# Fitting a nanobody to an acyl carrier protein

The target is an acyl carrier protein from Paenibacillus. Its site combines a helical surface, where hydrophobic side chains sit beside glutamates, with an adjoining stretch of loop and helix.

Target sequence: MDQHAMRLKILSNLQEILEISDDIMPDENLEAIGLNSLKSIILIVKLEEGFEVTFNDEELLFENFSTINRIIQSLQSTSI

Starting nanobody: EVQLVESGGGLVQAGGSLRLSCVASGILSDNNAIAWYRQPPGNERDWVATIYKSVLTYADSVKGRFTVSRDNAKNTLYLQMNSLEPEDTATYYCWDIKNDIWGQGTLVTVSS

Predicted structure:
């Protein structure tokens, strides 16, 4: 899956979780627009299901999910 | 079809402790993200705590008093509640985030 397709899928998950329809810039701080610790875990679960990946404990740092760009990096580094 | 059943609720004096259990009918593993919520009488459900793998997170109102843990061999999640206050009075639910499944709830009443 290319990065544009990844971005769109991540955006869709974020819009659902945050209950917004707005576009989100790839470097925008997600905590500042409402992604708290609970919603971060919800997002992680949706990403694992949608991208068919499993994050290990080292990858489950909320900083790794702080922007769309960081989420893409986390998905690309998790190949198994 | 996973089902969740909460238990351990009851009447307790302020300052007391209770341990709630959430038993899953299916297999519970570290890959299941489970949250505790509570619904005070006449109010909406409020998030309490979440466990996913080694990640534990708590609402500010319960930090330092409540602890969530998991026993995968028993398909059970626990919520240890210490230093209970009357404001903790609520029906407590567990929620399987991935499967979007809620238990029926267990009532906790904290008397002053």
């Amino acid at each position: 899956m290319d990065q544009h397709a990844m971005r769109l899928k991540i955006l869709s998950n974020l819009q659902e979780i945050l209950e917004i329809s707005d576009d989100i810039m790839p470097d925008e701080n997600l905590e500042a627009i409402g992604l708290n610790s609970l919603k971060s875990i919800i997002l992680i679960v949706k990403l694992e299901e949608g991208f068919e990946v499993t994050f290990n404990d080292e990858e489950l740092l909320f900083e790794n999910f702080s922007t769309i760009n960081r989420i893409i990096q986390s998905l690309q580094s998790t190949s198994i | 079809e996973v089902q969740l059943v909460e238990s351990g609720g009851g009447l307790v004096q302020a300052g007391g402790s209770l341990r709630l259990s959430c038993v899953a009918s299916g297999i519970l593993s570290d890959n299941n993200a489970i949250a505790w919520y509570r619904q005070p009488p006449g109010n909406e459900r409020d998030w309490v705590a979440t466990i996913y793998k080694s990640v534990l997170t708590y609402a500010d109102s319960v930090k330092g008093r409540f602890t969530v843990s998991r026993d995968n061999a028993k398909n059970t999640l626990y919520l240890q509640m210490n230093s209970l206050e009357p404001e903790d009075t609520a029906t407590y639910y567990c929620w399987d985030i991935k499967n979007d499944i809620w238990g029926q709830g267990t009532l906790v009443t904290v008397s002053s």

All structures and effects on binding described here come from a structure prediction model, not from laboratory measurement. Residues are numbered sequentially along each chain, not by an antibody scheme, and belong to the nanobody unless labelled as the target's.

In the starting model, CDR2 covers much of the site. Tyr52 lies against target Ile41, Ile44, Glu48 and Leu60 and hydrogen-bonds to that glutamate, which also forms a salt bridge with Lys53. In CDR3, Trp95, Ile97 and Lys98 spread over target Ile42 and Val45, while framework Trp47 rests on target Leu38. Each mutant is made from, and compared with, the parent sequence, meaning the best design so far.

## CDR2 and the helical face

The mutant with N31K, T57L and I97L is predicted to bind worse than the parent sequence. In CDR2, Leu57 reaches target Phe62 but, lacking threonine's hydroxyl, loses the hydrogen bond to target Ser37. Leu97 keeps target Ile42 and lets go of target Val45, while CDR1 position 31 loses its faint contact with target Thr54. Packing by Thr50, Tyr52 and Val55 also shifts, and no single substitution can be blamed.

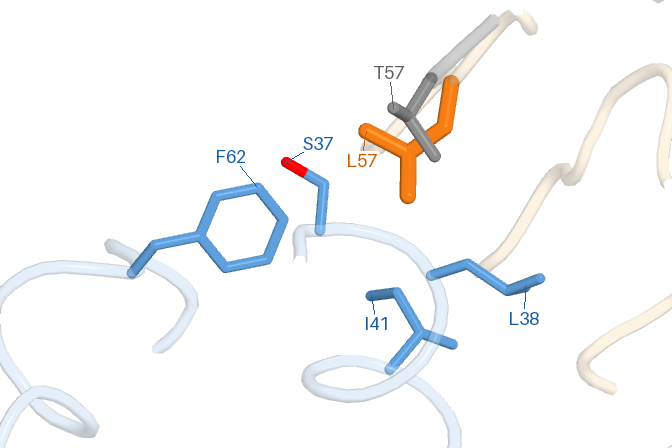
T57L is shown near target Ser37, Leu38, Ile41 and Phe62, with the old side chain gray, the new one orange and target residues blue. Throughout, dashed lines are the polar contacts of just the one model drawn; some don't hold up in repeat predictions, and the text doesn't count them.

Combining Y52L, V55F and T57M gives a mutant that scores far below the parent sequence. The model cannot place it reliably, so its contacts are unknown. The substitutions remove the hydroxyls of Tyr52 and Thr57 and enlarge the side chain that lay against target Leu60 and Phe62, any of which could matter.

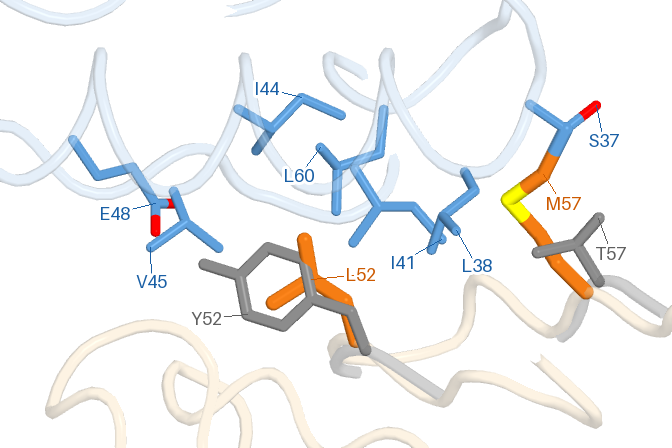
Y52L and T57M are shown with target residues including Ser37, Ile41, Glu48 and Leu60.

With Y52T alone, the nanobody is predicted to bind far more weakly. No dependable complex emerges. Threonine retains a hydroxyl, but it is probably too short to reach target Glu48 or to cover the hydrophobic surface under the tyrosine ring.

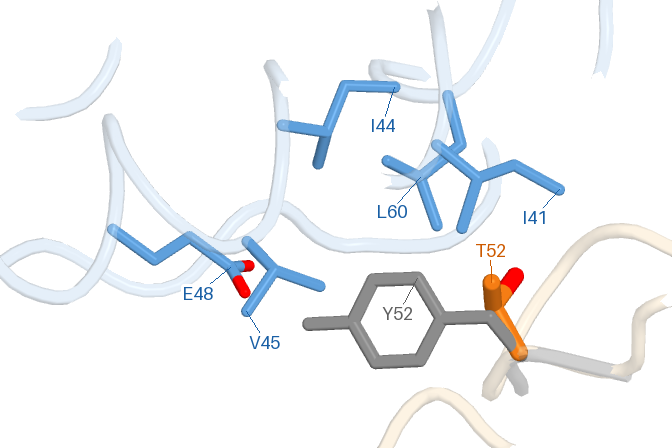
Y52T is laid onto the parent's pose beside target Ile41, Ile44, Glu48 and Leu60.

Pairing Y52T with I97M also scores far below the parent sequence. The binding arrangement is again uncertain. A flexible methionine where Ile97 met target Ile42 and Val45 evidently does not make up for the missing tyrosine.

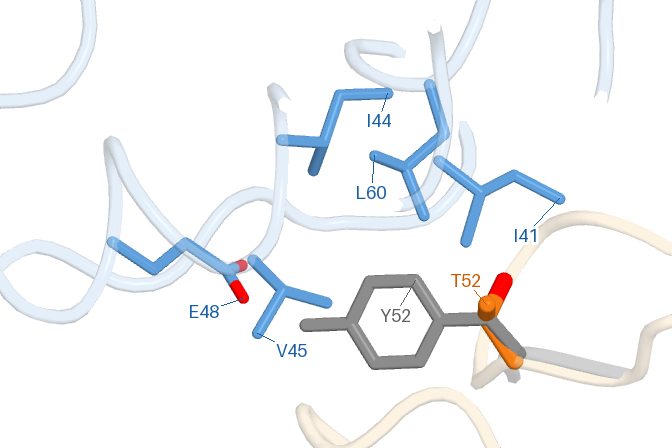
Y52T from this double mutant is superimposed on the parent's pose near target Ile41, Ile44, Val45 and Glu48.

## CDR3 and the neighbouring loops

The K98R mutant is predicted to bind better. Lys98 only packed against target Val45, whereas Arg98 keeps that contact, lies against target Glu49 and forms salt bridges with target Glu48 and Glu49. Arginine's broad, charged guanidinium group plausibly suits neighbouring carboxylates. Meanwhile, Lys53 gives up its bridge to target Glu48, and Ser54 gains a backbone hydrogen bond to target Asp57. K98R enters the parent sequence.

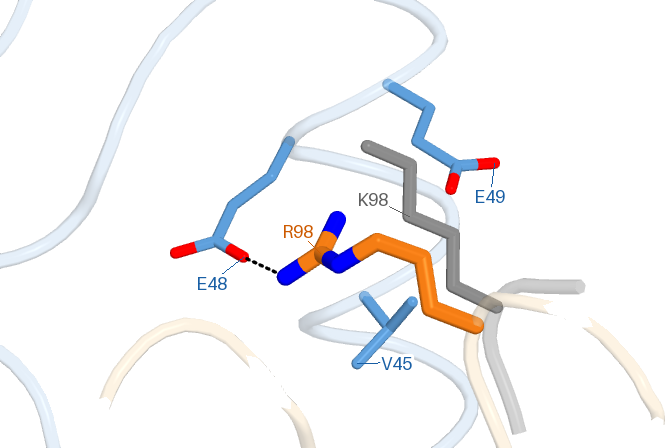
K98R is shown with target Val45, Glu48 and Glu49.

V55I and I97Y together score far below this new parent sequence. Val55 had touched target Leu60, and Ile97 target Ile42, but the mutant has no trustworthy placement. Both side chains grow, so crowding is a possible cause.

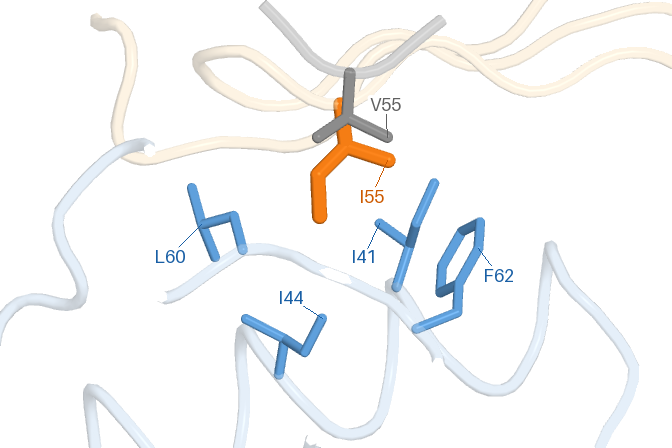
V55I is shown among target Ile41, Ile44, Leu60 and Phe62.

A mutant carrying N31S, Y52D and V55Q is predicted to bind far worse. The model leaves its position unresolved. In the parent's arrangement, Asp52 would bring negative charge near target Glu48, and Gln55 a polar amide near target Leu60. Both seem likelier causes than the change at peripheral Asn31.

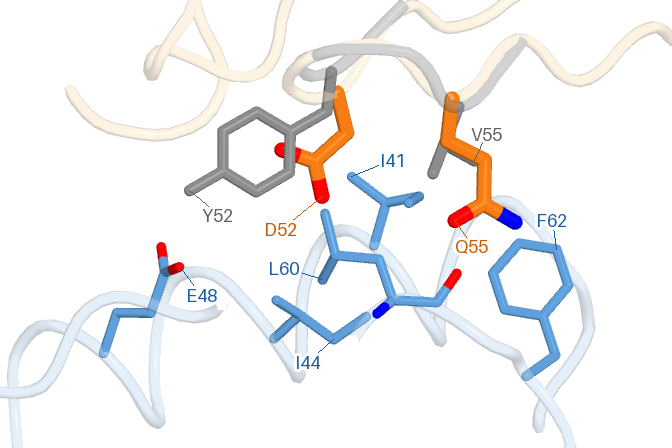
Y52D and V55Q are laid onto the parent's pose with target Ile41, Ile44, Glu48, Leu60 and Phe62.

## Between the target's helix and loop

On its own, K53R scores below the parent sequence. Like lysine, Arg53 hydrogen-bonds to the backbone of target Phe55 and rests on target Leu60, and it adds a salt bridge to target Glu48. However, neighbouring Ser54 loses its hydrogen bonds to target Asp57, which may cost more than the bridge returns.

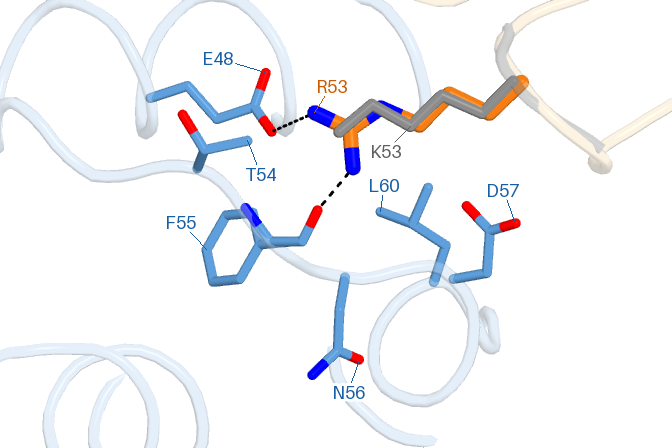
K53R is shown with target Glu48, Phe55, Asp57 and Leu60.

With V55I and R98K, the nanobody is predicted to bind more weakly. Ile55 extends from target Leu60 to target Ile41 and Phe62, but the return to Lys98 removes that position's salt bridges. Lys53 regains target Glu48, while Tyr52 leaves target Leu60 and Ser54 loses its backbone hydrogen bond. Undoing K98R could explain the decline, leaving isoleucine's own effect unclear.

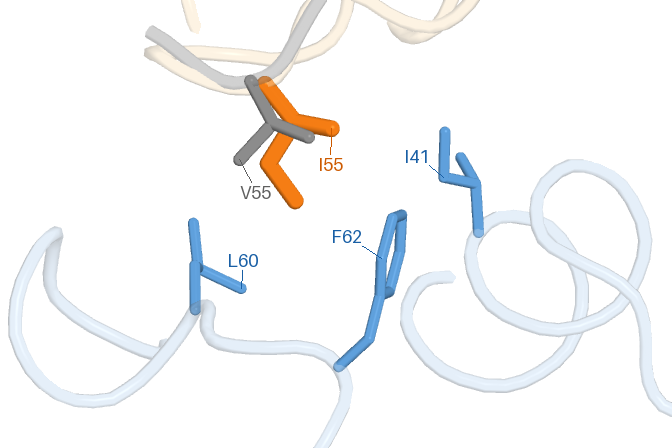
V55I is shown against target Ile41, Leu60 and Phe62.

The combination of K53R, S54G and R98K is predicted to bind worse. Arg53 now bridges both target Glu48 and Asp57, but Gly54 lacks serine's hydrogen bonds to that aspartate, and Lys98 retains only target Val45. The gains at position 53 appear insufficient to offset these losses.

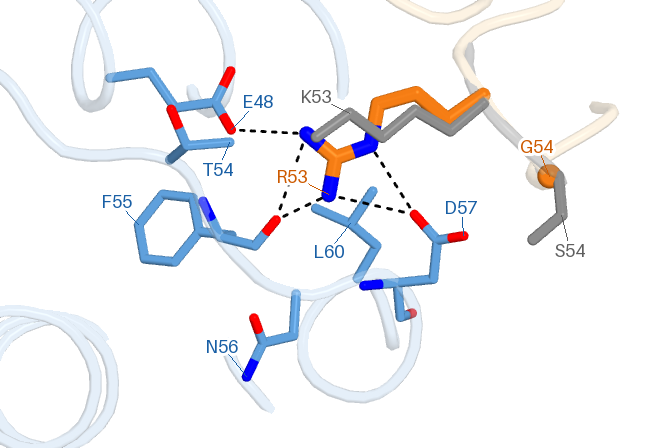
K53R and S54G are shown beside target Glu48, Phe55, Asp57 and Leu60.

## Around target Ile41

A33T with I97L scores far below the parent sequence. No reliable bound structure is obtained. Ala33 in CDR1 only grazed target Ile41 and Val45 and may leave little room for a branched side chain, while leucine alters the shape presented to target Ile42. Their effects cannot be separated.

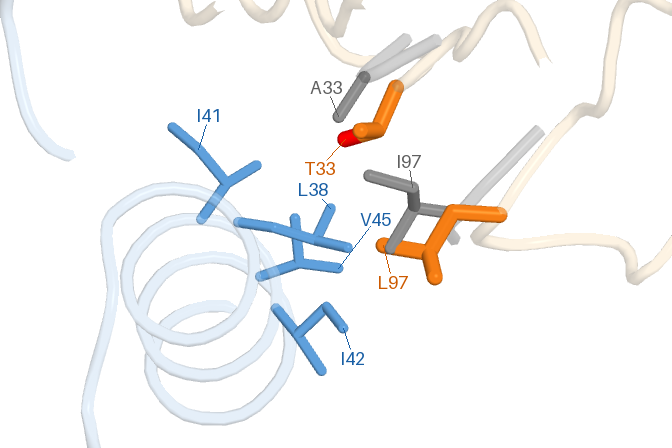
I97L and A33T are shown with target Leu38, Ile41, Ile42 and Val45.

The mutant with K53R, V55L and T57P is predicted to bind more tightly. Arg53 keeps lysine's contacts and adds salt bridges to target Glu48 and Asp57. Leu55 reaches beyond target Leu60 to target Ile41 and Phe62, and Pro57 adds target Ile41 to the existing contacts with target Ser37 and Phe62. Tyr52 loses some packing, and Ser54 its backbone hydrogen bond.

Because K53R alone scored below its parent, the benefit probably depends on the accompanying changes, perhaps through fuller coverage of the hydrophobic patch. All three substitutions join K98R in the parent sequence.

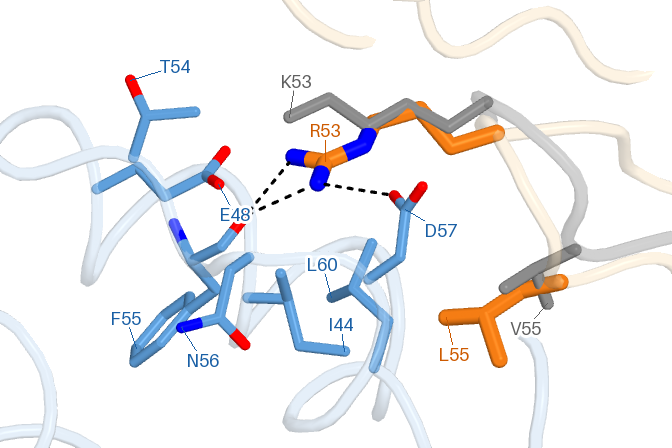
K53R and V55L are shown with target Ile44, Glu48, Phe55, Asp57 and Leu60.

## CDR1 and the centre of CDR2

Introducing L28G and S54G yields a mutant that scores above the parent sequence. CDR1 position 28 has no lasting target contact before or after. Ser54 by now only brushes target Asp57 and Leu60, so glycine has little to forfeit. Tyr52 trades packing on target Ile41 for target Glu48, and Ile97 regains target Val45. These contacts do not clearly explain the gain, though glycine may let the loops settle differently. Both substitutions are carried forward.

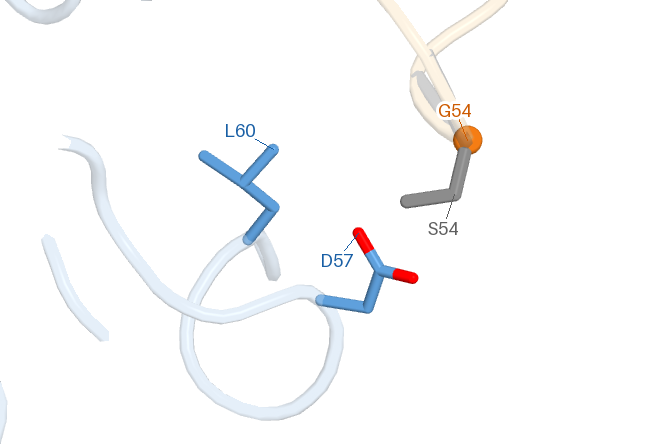
S54G is shown next to target Asp57 and Leu60.

Together, T50M, R53Y and P57H give a nanobody predicted to bind far more weakly. Met50 in CDR2 keeps target Ile41 and adds target Leu38, but Tyr53 loses all of arginine's steady contacts, including the salt bridges. His57 merely skims target Ser37 and Leu38, and Leu55 leaves target Ile41 and Phe62. New packing by Ala33 and Tyr52 apparently cannot compensate for disrupting both charge pairing and the hydrophobic patch.

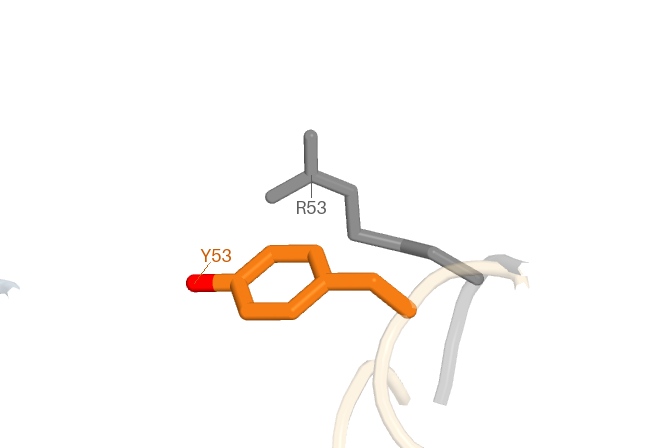
R53Y is shown with the old binder laid onto the new pose and no target residue close enough to draw.

The A33G and Y52F mutant scores far below the parent sequence. Phe52 packs broadly against target Ile41, Ile44, Val45 and Leu60, but has no hydroxyl to bond with target Glu48. Arg53 loses its bridge to target Asp57, and Gly33 loses alanine's light contacts. This suggests that a ring alone is insufficient at position 52, although A33G may contribute.

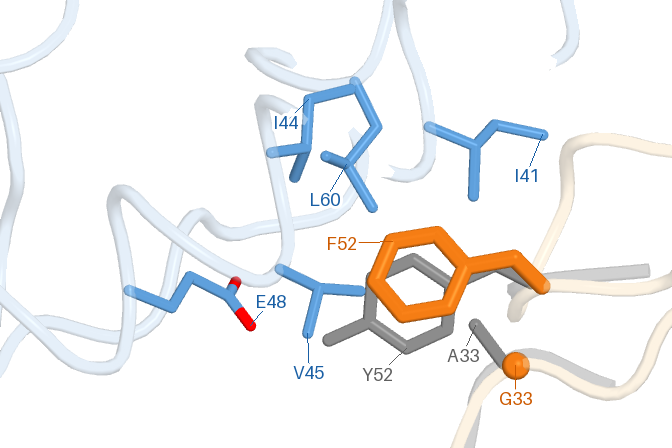
Y52F and A33G are shown with target Ile41, Ile44, Val45, Glu48 and Leu60.

When A33G accompanies Y52V, the mutant is predicted to bind far worse. The model finds no convincing complex. Valine offers neither the ring that met target Ile44 nor the hydroxyl that bonded to target Glu48, a likely cause given Y52T.

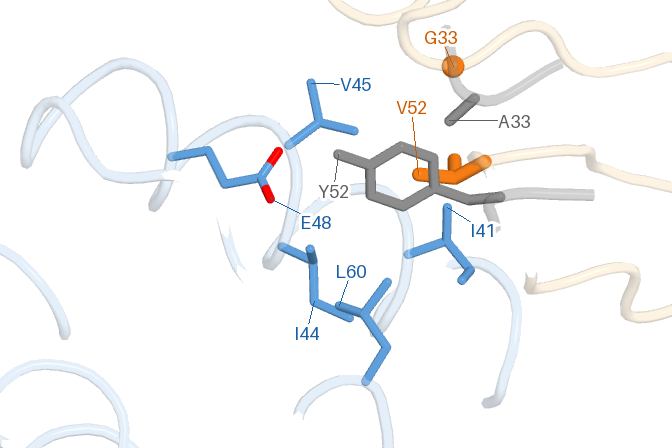
Y52V and A33G are shown near target Ile41, Ile44, Val45, Glu48 and Leu60.

The single substitution L55F scores far below the parent sequence. The new ring keeps leucine's contacts with target Ile41 and Phe62 and adds target Ile44, Leu60 and Leu61, while Tyr52 shifts from target Ile44 to target Ile41. The contacts alone do not explain so large a drop, though the ring may displace the tyrosine. Touching more residues need not mean fitting better.

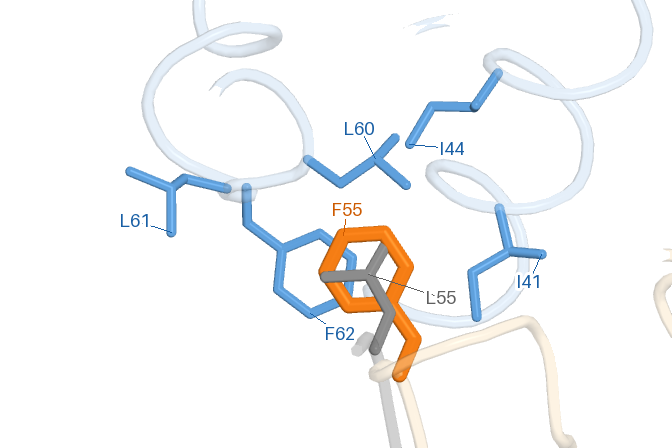
L55F is shown among target Ile41, Ile44, Leu60, Leu61 and Phe62.

## The whole interface

The best design carries L28G, K53R, S54G, V55L, T57P and K98R, and is predicted to bind far better than the starting nanobody, with a confidently modelled interface.

Final sequence: EVQLVESGGGLVQAGGSLRLSCVASGIGSDNNAIAWYRQPPGNERDWVATIYRGLLPYADSVKGRFTVSRDNAKNTLYLQMNSLEPEDTATYYCWDIRNDIWGQGTLVTVSS

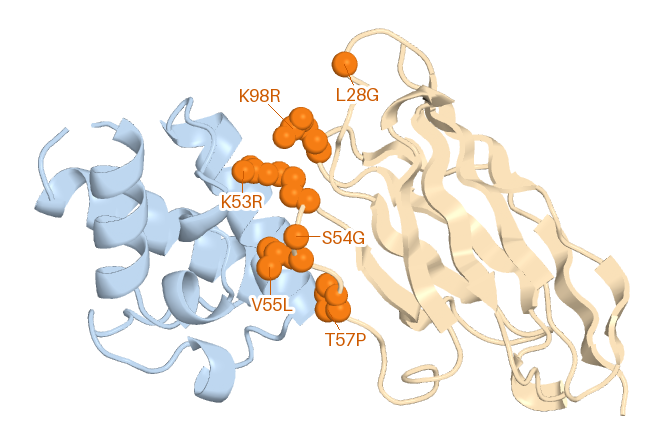
The whole final complex is shown with the target pale blue, the binder pale orange and side chains that differ from the start as orange spheres.

The predictions favor a binder that covers the target's hydrophobic face and brings positive charge to its acidic border. At position 52 they favor tyrosine, which both packs on target Ile44 and hydrogen-bonds to target Glu48; every mutant replacing it scores far below its parent. Arginine is preferred at position 98, beside target Val45 and Glu49, although its salt bridges are absent from the final model. Arg53, bridging target Glu48 and Asp57, is favored in company with Leu55 and Pro57, whose moderately sized nonpolar side chains cover target Ile41 and Phe62. Glycines at 28 and 54 help as a pair in that setting.

Trp47, Thr50, Trp95 and Ile97 complete the packing along the target's helical face, though none is tested in isolation. The predictions argue against replacing Tyr52, putting phenylalanine at 55 or returning to lysine at 98. More tentatively, since the evidence comes from combined substitutions, they also discourage removing the positive charge at 53 or altering Ala33 and Ile97.